The target is a cyclic nucleotide-binding protein from Tepidicaulis.

Target sequence: MTVERDIEVLRRTALFARVDPVRLEVLAFTAAHRRFETGALVIERGQLLEGAFVVLEGSAVMLGEDGEGRPMASRLDRGDIIGETALLKPVPAKANVRAGEALELMEISRALFARLAEEFPELALGVAAAAADRLEGLSGALRGLLKENKEKEQGRV

Starting minibinder: MKKKKKKTPLDILREILKPKVKEFRKDLKEFKKDLRKKGKKNFPSKEEREEVDYYEEEIQEFE

Modelled complex:
């Protein structure tokens, strides 16, 4: 059944990994699906995202930039998510996203998420924990750069 | 009867993230300050400025 596949994919998605499978079932029943042909433009850079997208089948390619502003392509596979912070507030897309293969996405609108989170607060807590982990990762990377700078200052004579 | 302030699930999420965002902003400010000290001209390189912009953009999604 396609719903059972969708639940399985959501369980593998980092954002929902801490959410009770019963709640994932509700999410899978209510979320919209989008389908794209190979090479189709899925998300345009600068597009205001009103929700998140989970890759259910196929693949996508995100054409963005690394920390130095150079073009970078990232592959998104089954269980990967695009725009998870758009569940909190509208955010502009940072990159073009194209279907690498015939692509099926689950669209989780912010409105849907908010309604489900009101009924099932543990959904919001799971998302909060995942978002905090992401932010901690960014903080760790930045703190690592700060530590390297101080070590270079002390190590140079 | 006094109306109890409702905390939506999104309010709870923002409350959890807020102190982490504040700490990140403090670290980013220190990083910018270190870049100014590193450059004797007080101007960071293009690559360093792009790195700052990256972290500025990343944190805005959580604010």

All structures and binding outcomes here are computed predictions, untested by experiment.

## Trial 1

Q: What does Phe24Leu + Phe31Tyr + Glu50Trp do to the starting binder?

A: It is predicted to strengthen binding, and this design becomes the reference. On the binder's first helix, Leu24 keeps target Leu138 and Ser139 but releases Leu142, while Tyr31 preserves the packing against target Leu142, Leu145 and Leu146. On the second helix, Glu50 only grazed a target loop, whereas Trp50 rests on target Asp66 and Met72. Its broad ring may help, but no swap can be credited alone.

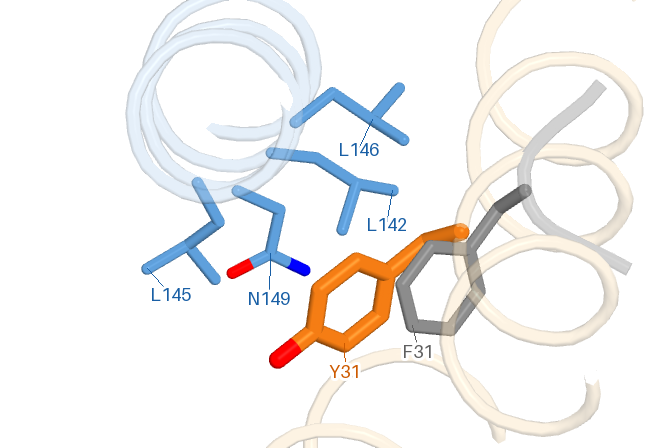
Phe31Tyr beside target Leu142, Leu145, Leu146 and Asn149, with the old side chain gray, the new one orange and target residues blue. In every panel, a dashed line is a polar contact in that particular model; only those that persist from model to model count as bonds in the text.

## Trial 2

Q: How does Glu63Trp, at the binder's tail, compare with the reference?

A: Binding is predicted to weaken. Either residue makes a backbone hydrogen bond to target Lys89, so the ring adds no contact. Binder Lys20 stops packing against target Glu136, but the contacts offer no clear explanation.

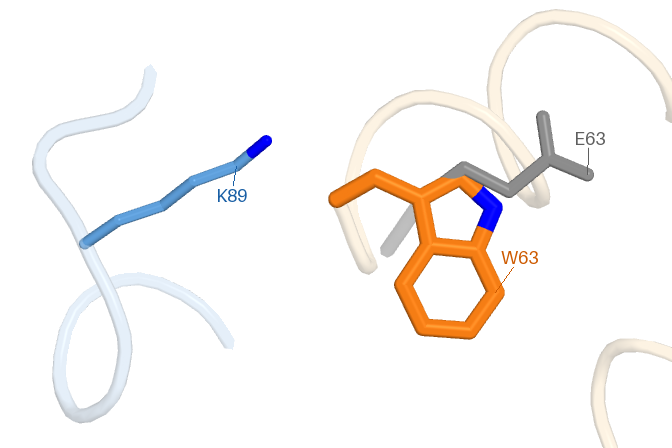
Glu63Trp near target Lys89, with the old binder overlaid on the new pose.

## Trial 3

Q: What follows from Val21Ala + Asp34Arg + Lys38Pro?

A: These first-helix swaps are predicted to weaken binding. Ala21 hardly reaches target Leu135, which valine packed against. Arg34 gains a salt bridge to target Glu153, but approaches the positive Lys150 and loses aspartate's contacts with Leu146 and Asn149. Position 38 has no lasting contact either way, though proline could disturb the helix.

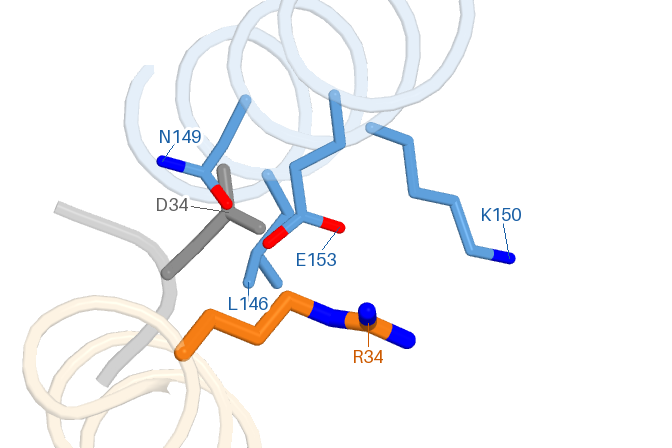
Asp34Arg with target Leu146, Asn149, Lys150 and Glu153.

## Trial 4

Q: How does Val21Phe + Glu63Asp fare?

A: The pair is predicted to weaken binding. Phe21 meets target Leu135 as valine did, while Asp63 loses the backbone hydrogen bond to target Lys89. The binder also shifts, perhaps to accommodate the larger ring.

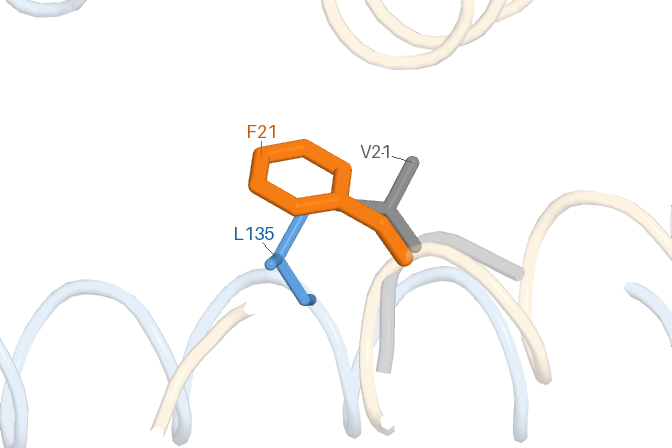
Val21Phe beside target Leu135.

## Trial 5

Q: What is the effect of Leu10Phe + Trp50Tyr?

A: Predicted binding is about the same, so the reference stays. Early in the first helix, Phe10 adds target Leu87, Leu88 and Arg110 to leucine's partners, Phe113 and Ala114. Tyr50 trades target Asp66 and Met72 for the Gly67–Gly69 loop. Touching more residues does not guarantee improvement.

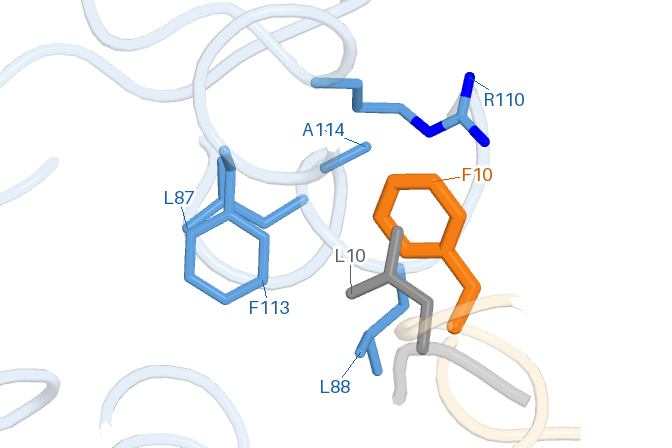
Leu10Phe among target Leu87, Leu88, Arg110, Phe113 and Ala114.

## Trial 6

Q: What happens with Arg14Phe + Glu63Gln?

A: The swaps are predicted to weaken binding. Arg14, on the first helix, hydrogen-bonds to the backbone of target Leu88, whereas a phenyl ring can only pack there. Gln63 loses the tail's bond to target Lys89. Either polar loss could matter.

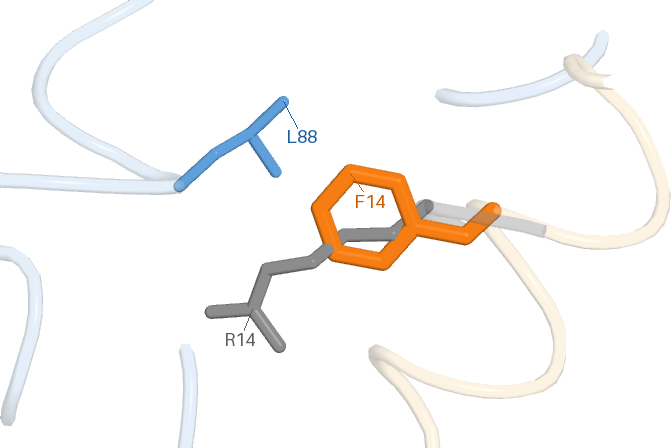
Arg14Phe next to target Leu88.

## Trial 7

Q: How does Leu17Tyr + Trp50Phe compare?

A: Predicted binding weakens. Leu17 lies against target Ala131, Ala132 and Leu135, while Tyr17 leaves both alanines and reaches Leu88. Tyrosine may be too bulky for that stretch of target helix. Phe50 also moves, from target Asp66 and Met72 to Glu65 and Gly67–Gly69, so the cause is uncertain.

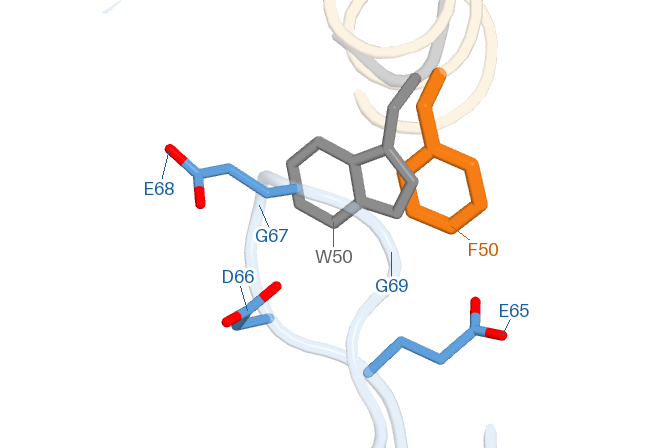
Trp50Phe along target Glu65–Gly69, with the old binder overlaid on the new pose.

## Trial 8

Q: What does Leu13Ile do?

A: It is predicted to strengthen binding, and the reference now carries it. This first-helix residue keeps target Leu88, Ala124 and Ala128, and exchanges Val127 for Phe113. Both side chains are hydrophobic and equal in size, which suggests that branching closer to the backbone fits this patch better.

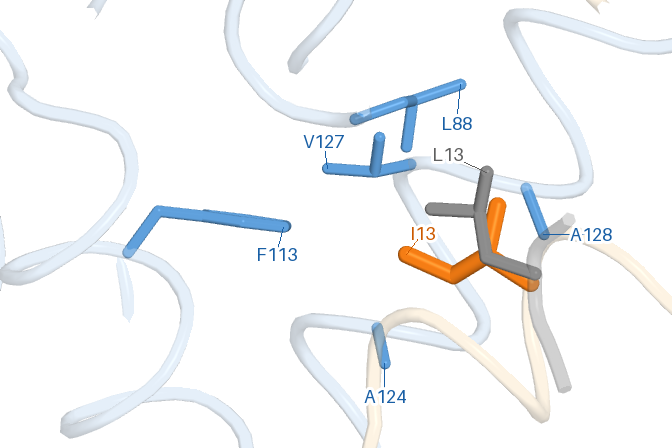
Leu13Ile among target Leu88, Phe113, Ala124, Val127 and Ala128.

## Trial 9

Q: What comes of Lys38Arg + Trp50Tyr + Glu61Ala?

A: Predicted binding barely changes, leaving the reference in place. Arg38 newly reaches target Glu153, while Tyr50 keeps only Gly67 of the target's Glu65–Gly67 stretch. Near the second helix's end, Ala61 still packs against target Thr85 but loses the hydrogen bond to it and the contact with Val91. Gains and losses may offset each other.

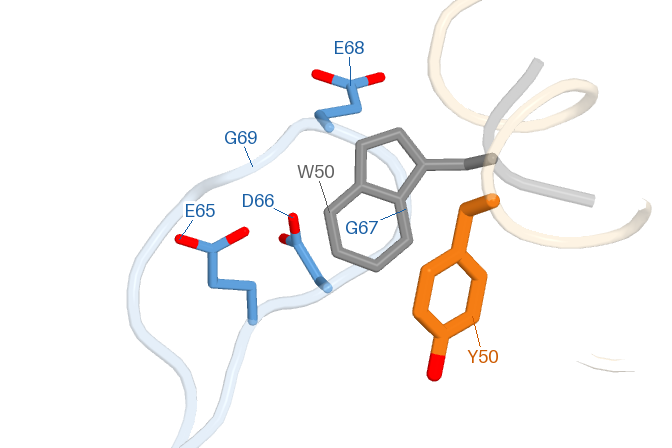
Trp50Tyr beside target Glu65–Gly69.

## Trial 10

Q: How does Glu57Asp + Gln60Asn fare?

A: Shortening these second-helix side chains has no clear effect on predicted binding, and neither swap is kept. Asp57 loses only a glancing contact with target Lys94. Asn60 preserves the hydrogen bond to target Lys89, plausibly because it runs through the backbone.

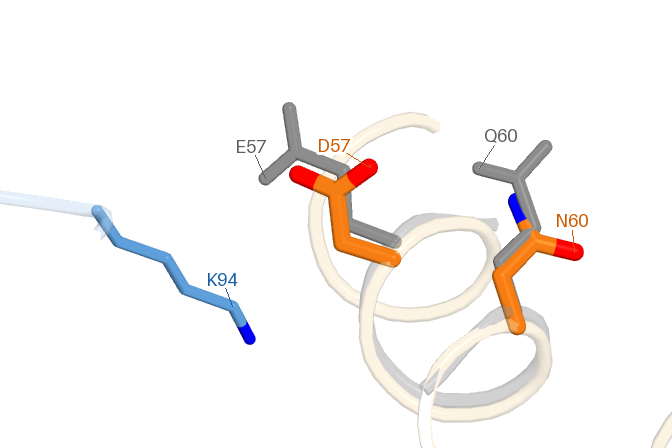
Glu57Asp + Gln60Asn, with target Lys94.

## Trial 11

Q: What follows from Leu10Ala + Ile13Thr + Lys46Glu?

A: Together they are predicted to weaken binding. Ala10 touches target Leu88 but gives up Arg110, Phe113 and Ala114. The smaller, polar Thr13 loses target Phe113 and Ala124, so this hydrophobic patch is probably underfilled. On the second helix, Glu46 loses lysine's faint contact with target Gly67 and Glu68.

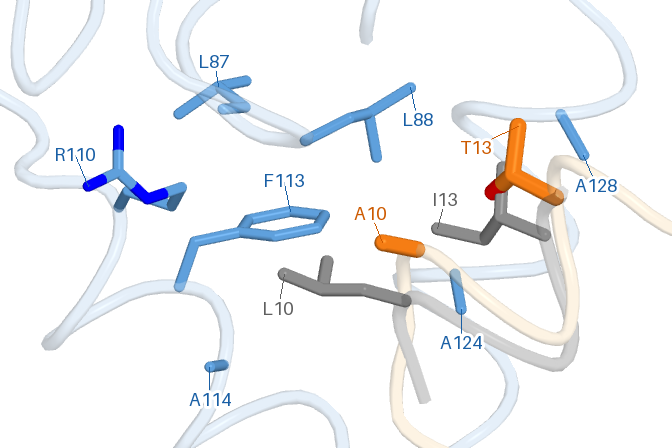
Leu10Ala + Ile13Thr near target Leu88, Arg110, Phe113, Ala114, Ala124 and Ala128.

## Trial 12

Q: What happens with Ile13Phe + Leu28Ile + Tyr31Trp?

A: This set is predicted to weaken binding sharply. Phe13 trades target Ala124 for Val127, Ile28 largely withdraws from target Leu142, and Trp31 keeps Leu142 but loses Leu145 and Leu146. The binder shifts, and its Leu17 leaves target Leu135. The larger rings may prevent the first helix from seating closely.

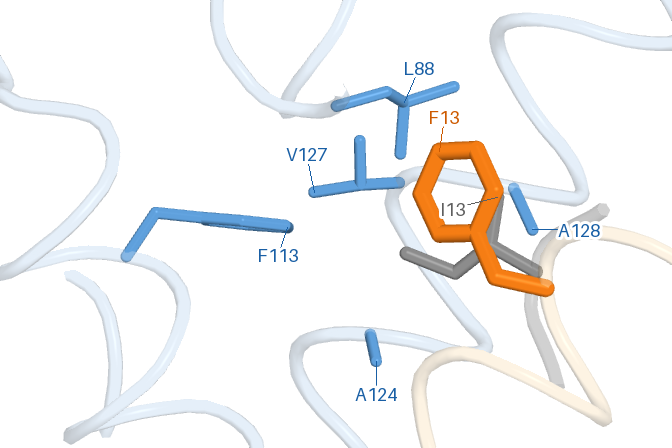
Ile13Phe among target Leu88, Phe113, Ala124, Val127 and Ala128.

## Trial 13

Q: What is the effect of Tyr54Val?

A: Predicted binding holds level, and the reference keeps tyrosine. Its ring packs from the second helix against target Leu138, which valine does not steadily reach. That contact appears dispensable.

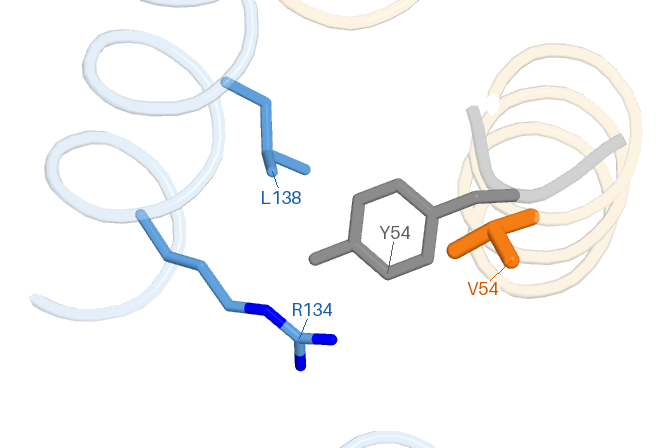
Tyr54Val near target Arg134 and Leu138.

## Trial 14

Q: How does Leu10Pro + Glu47Arg compare?

A: The pair is predicted to strengthen binding, and both swaps enter the reference. Pro10 keeps target Phe113 and Ala114 and exchanges Arg110 for Leu88. Binder Pro9 gains target Ala114 and Ile13 gains target Val127, although Arg14 now packs against target Leu88 instead of hydrogen-bonding to it. Proline often suits the start of a helix and may improve the seating here. Arg47, on the second helix, only brushes target Gly67, as glutamate did, but its charge could suit that acidic loop. Neither swap is tested alone.

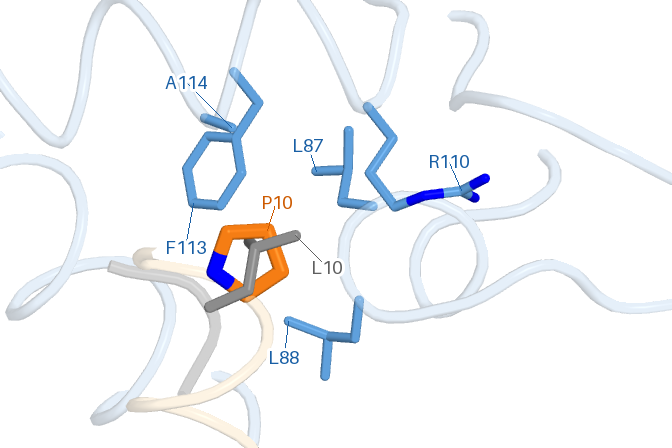
Leu10Pro among target Leu87, Leu88, Arg110, Phe113 and Ala114.

## Trial 15

Q: What comes of Asp27Phe + Lys37Tyr + Glu63Pro?

A: Predicted binding weakens greatly. Midway along the first helix, Asp27 hydrogen-bonds to target Ser139 and forms a salt bridge with target Arg143. Phe27 packs against both but can make neither bond, a plausible cost. Position 37 has no stable contact before or after, and Pro63 loses a faint one with target Lys89. The binder shifts, pulling its Pro10 off target Phe113 and Ala114.

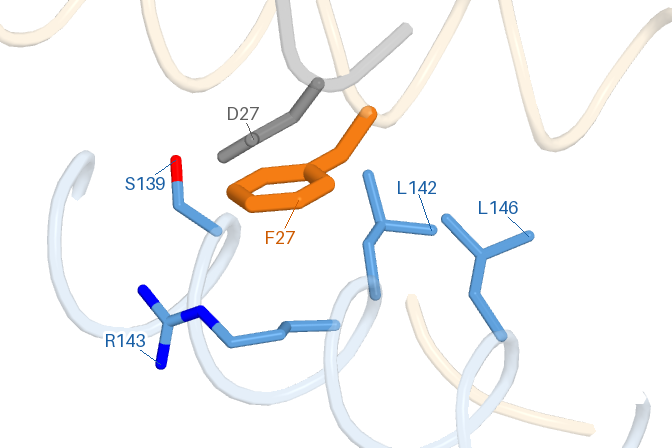
Asp27Phe with target Ser139, Leu142, Arg143 and Leu146.

## Trial 16

Q: What does Glu51Leu do?

A: Predicted binding is essentially unchanged, and the swap is not kept. Glu51 packs from the second helix against target Leu145, which leucine only skims despite being hydrophobic. New hydrogen bonds from binder Tyr55 to the backbone of target Leu138 and Leu142 may compensate.

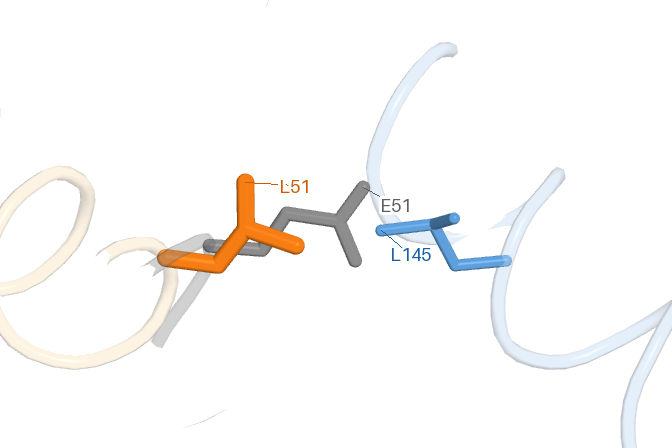
Glu51Leu beside target Leu145.

## The final design

The best design comes from trial 14 and carries Leu10Pro + Leu13Ile + Phe24Leu + Phe31Tyr + Glu47Arg + Glu50Trp. It is predicted to bind far more strongly than the starting binder, with a confidently modelled interface.

Final sequence: MKKKKKKTPPDIIREILKPKVKELRKDLKEYKKDLRKKGKKNFPSKRERWEVDYYEEEIQEFE

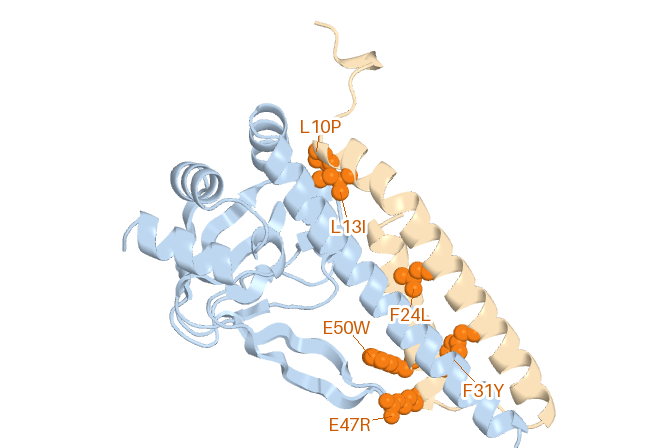
The whole final complex, with the target pale blue, the binder pale orange and side chains that differ from the start as orange spheres.

## What this target wants

The predictions favor a closely fitted, mostly hydrophobic face on the binder's first helix. Pro10 and Ile13 cover the patch around target Leu88 and Phe113, with isoleucine the only improvement isolated by a single swap. Binder Leu17, Val21, Leu24, Leu28 and Tyr31 then follow the target helix from Ala131 to Leu146.

Charged partners border this face: binder Lys20 pairs with target Glu136, and binder Glu23 and Asp27 with target Arg143. On the second helix, an aromatic residue at 50 meets the loop around target Gly67, Glu58 and Glu61 pair with target Lys94 and Arg134, and Phe62 packs against target Leu88 and Leu135. Binder positions 51, 54, 57 and 60 tolerate the swaps tried, as does 61 in combination.

The predictions argue against larger rings at binder positions 13, 17 and 21, tryptophan at 31, shrinking 13 or 21, and phenylalanine in place of Arg14 or Asp27, though these cautions all come from combined swaps. They also favor keeping Glu63, since every design that replaces it is predicted to bind more weakly.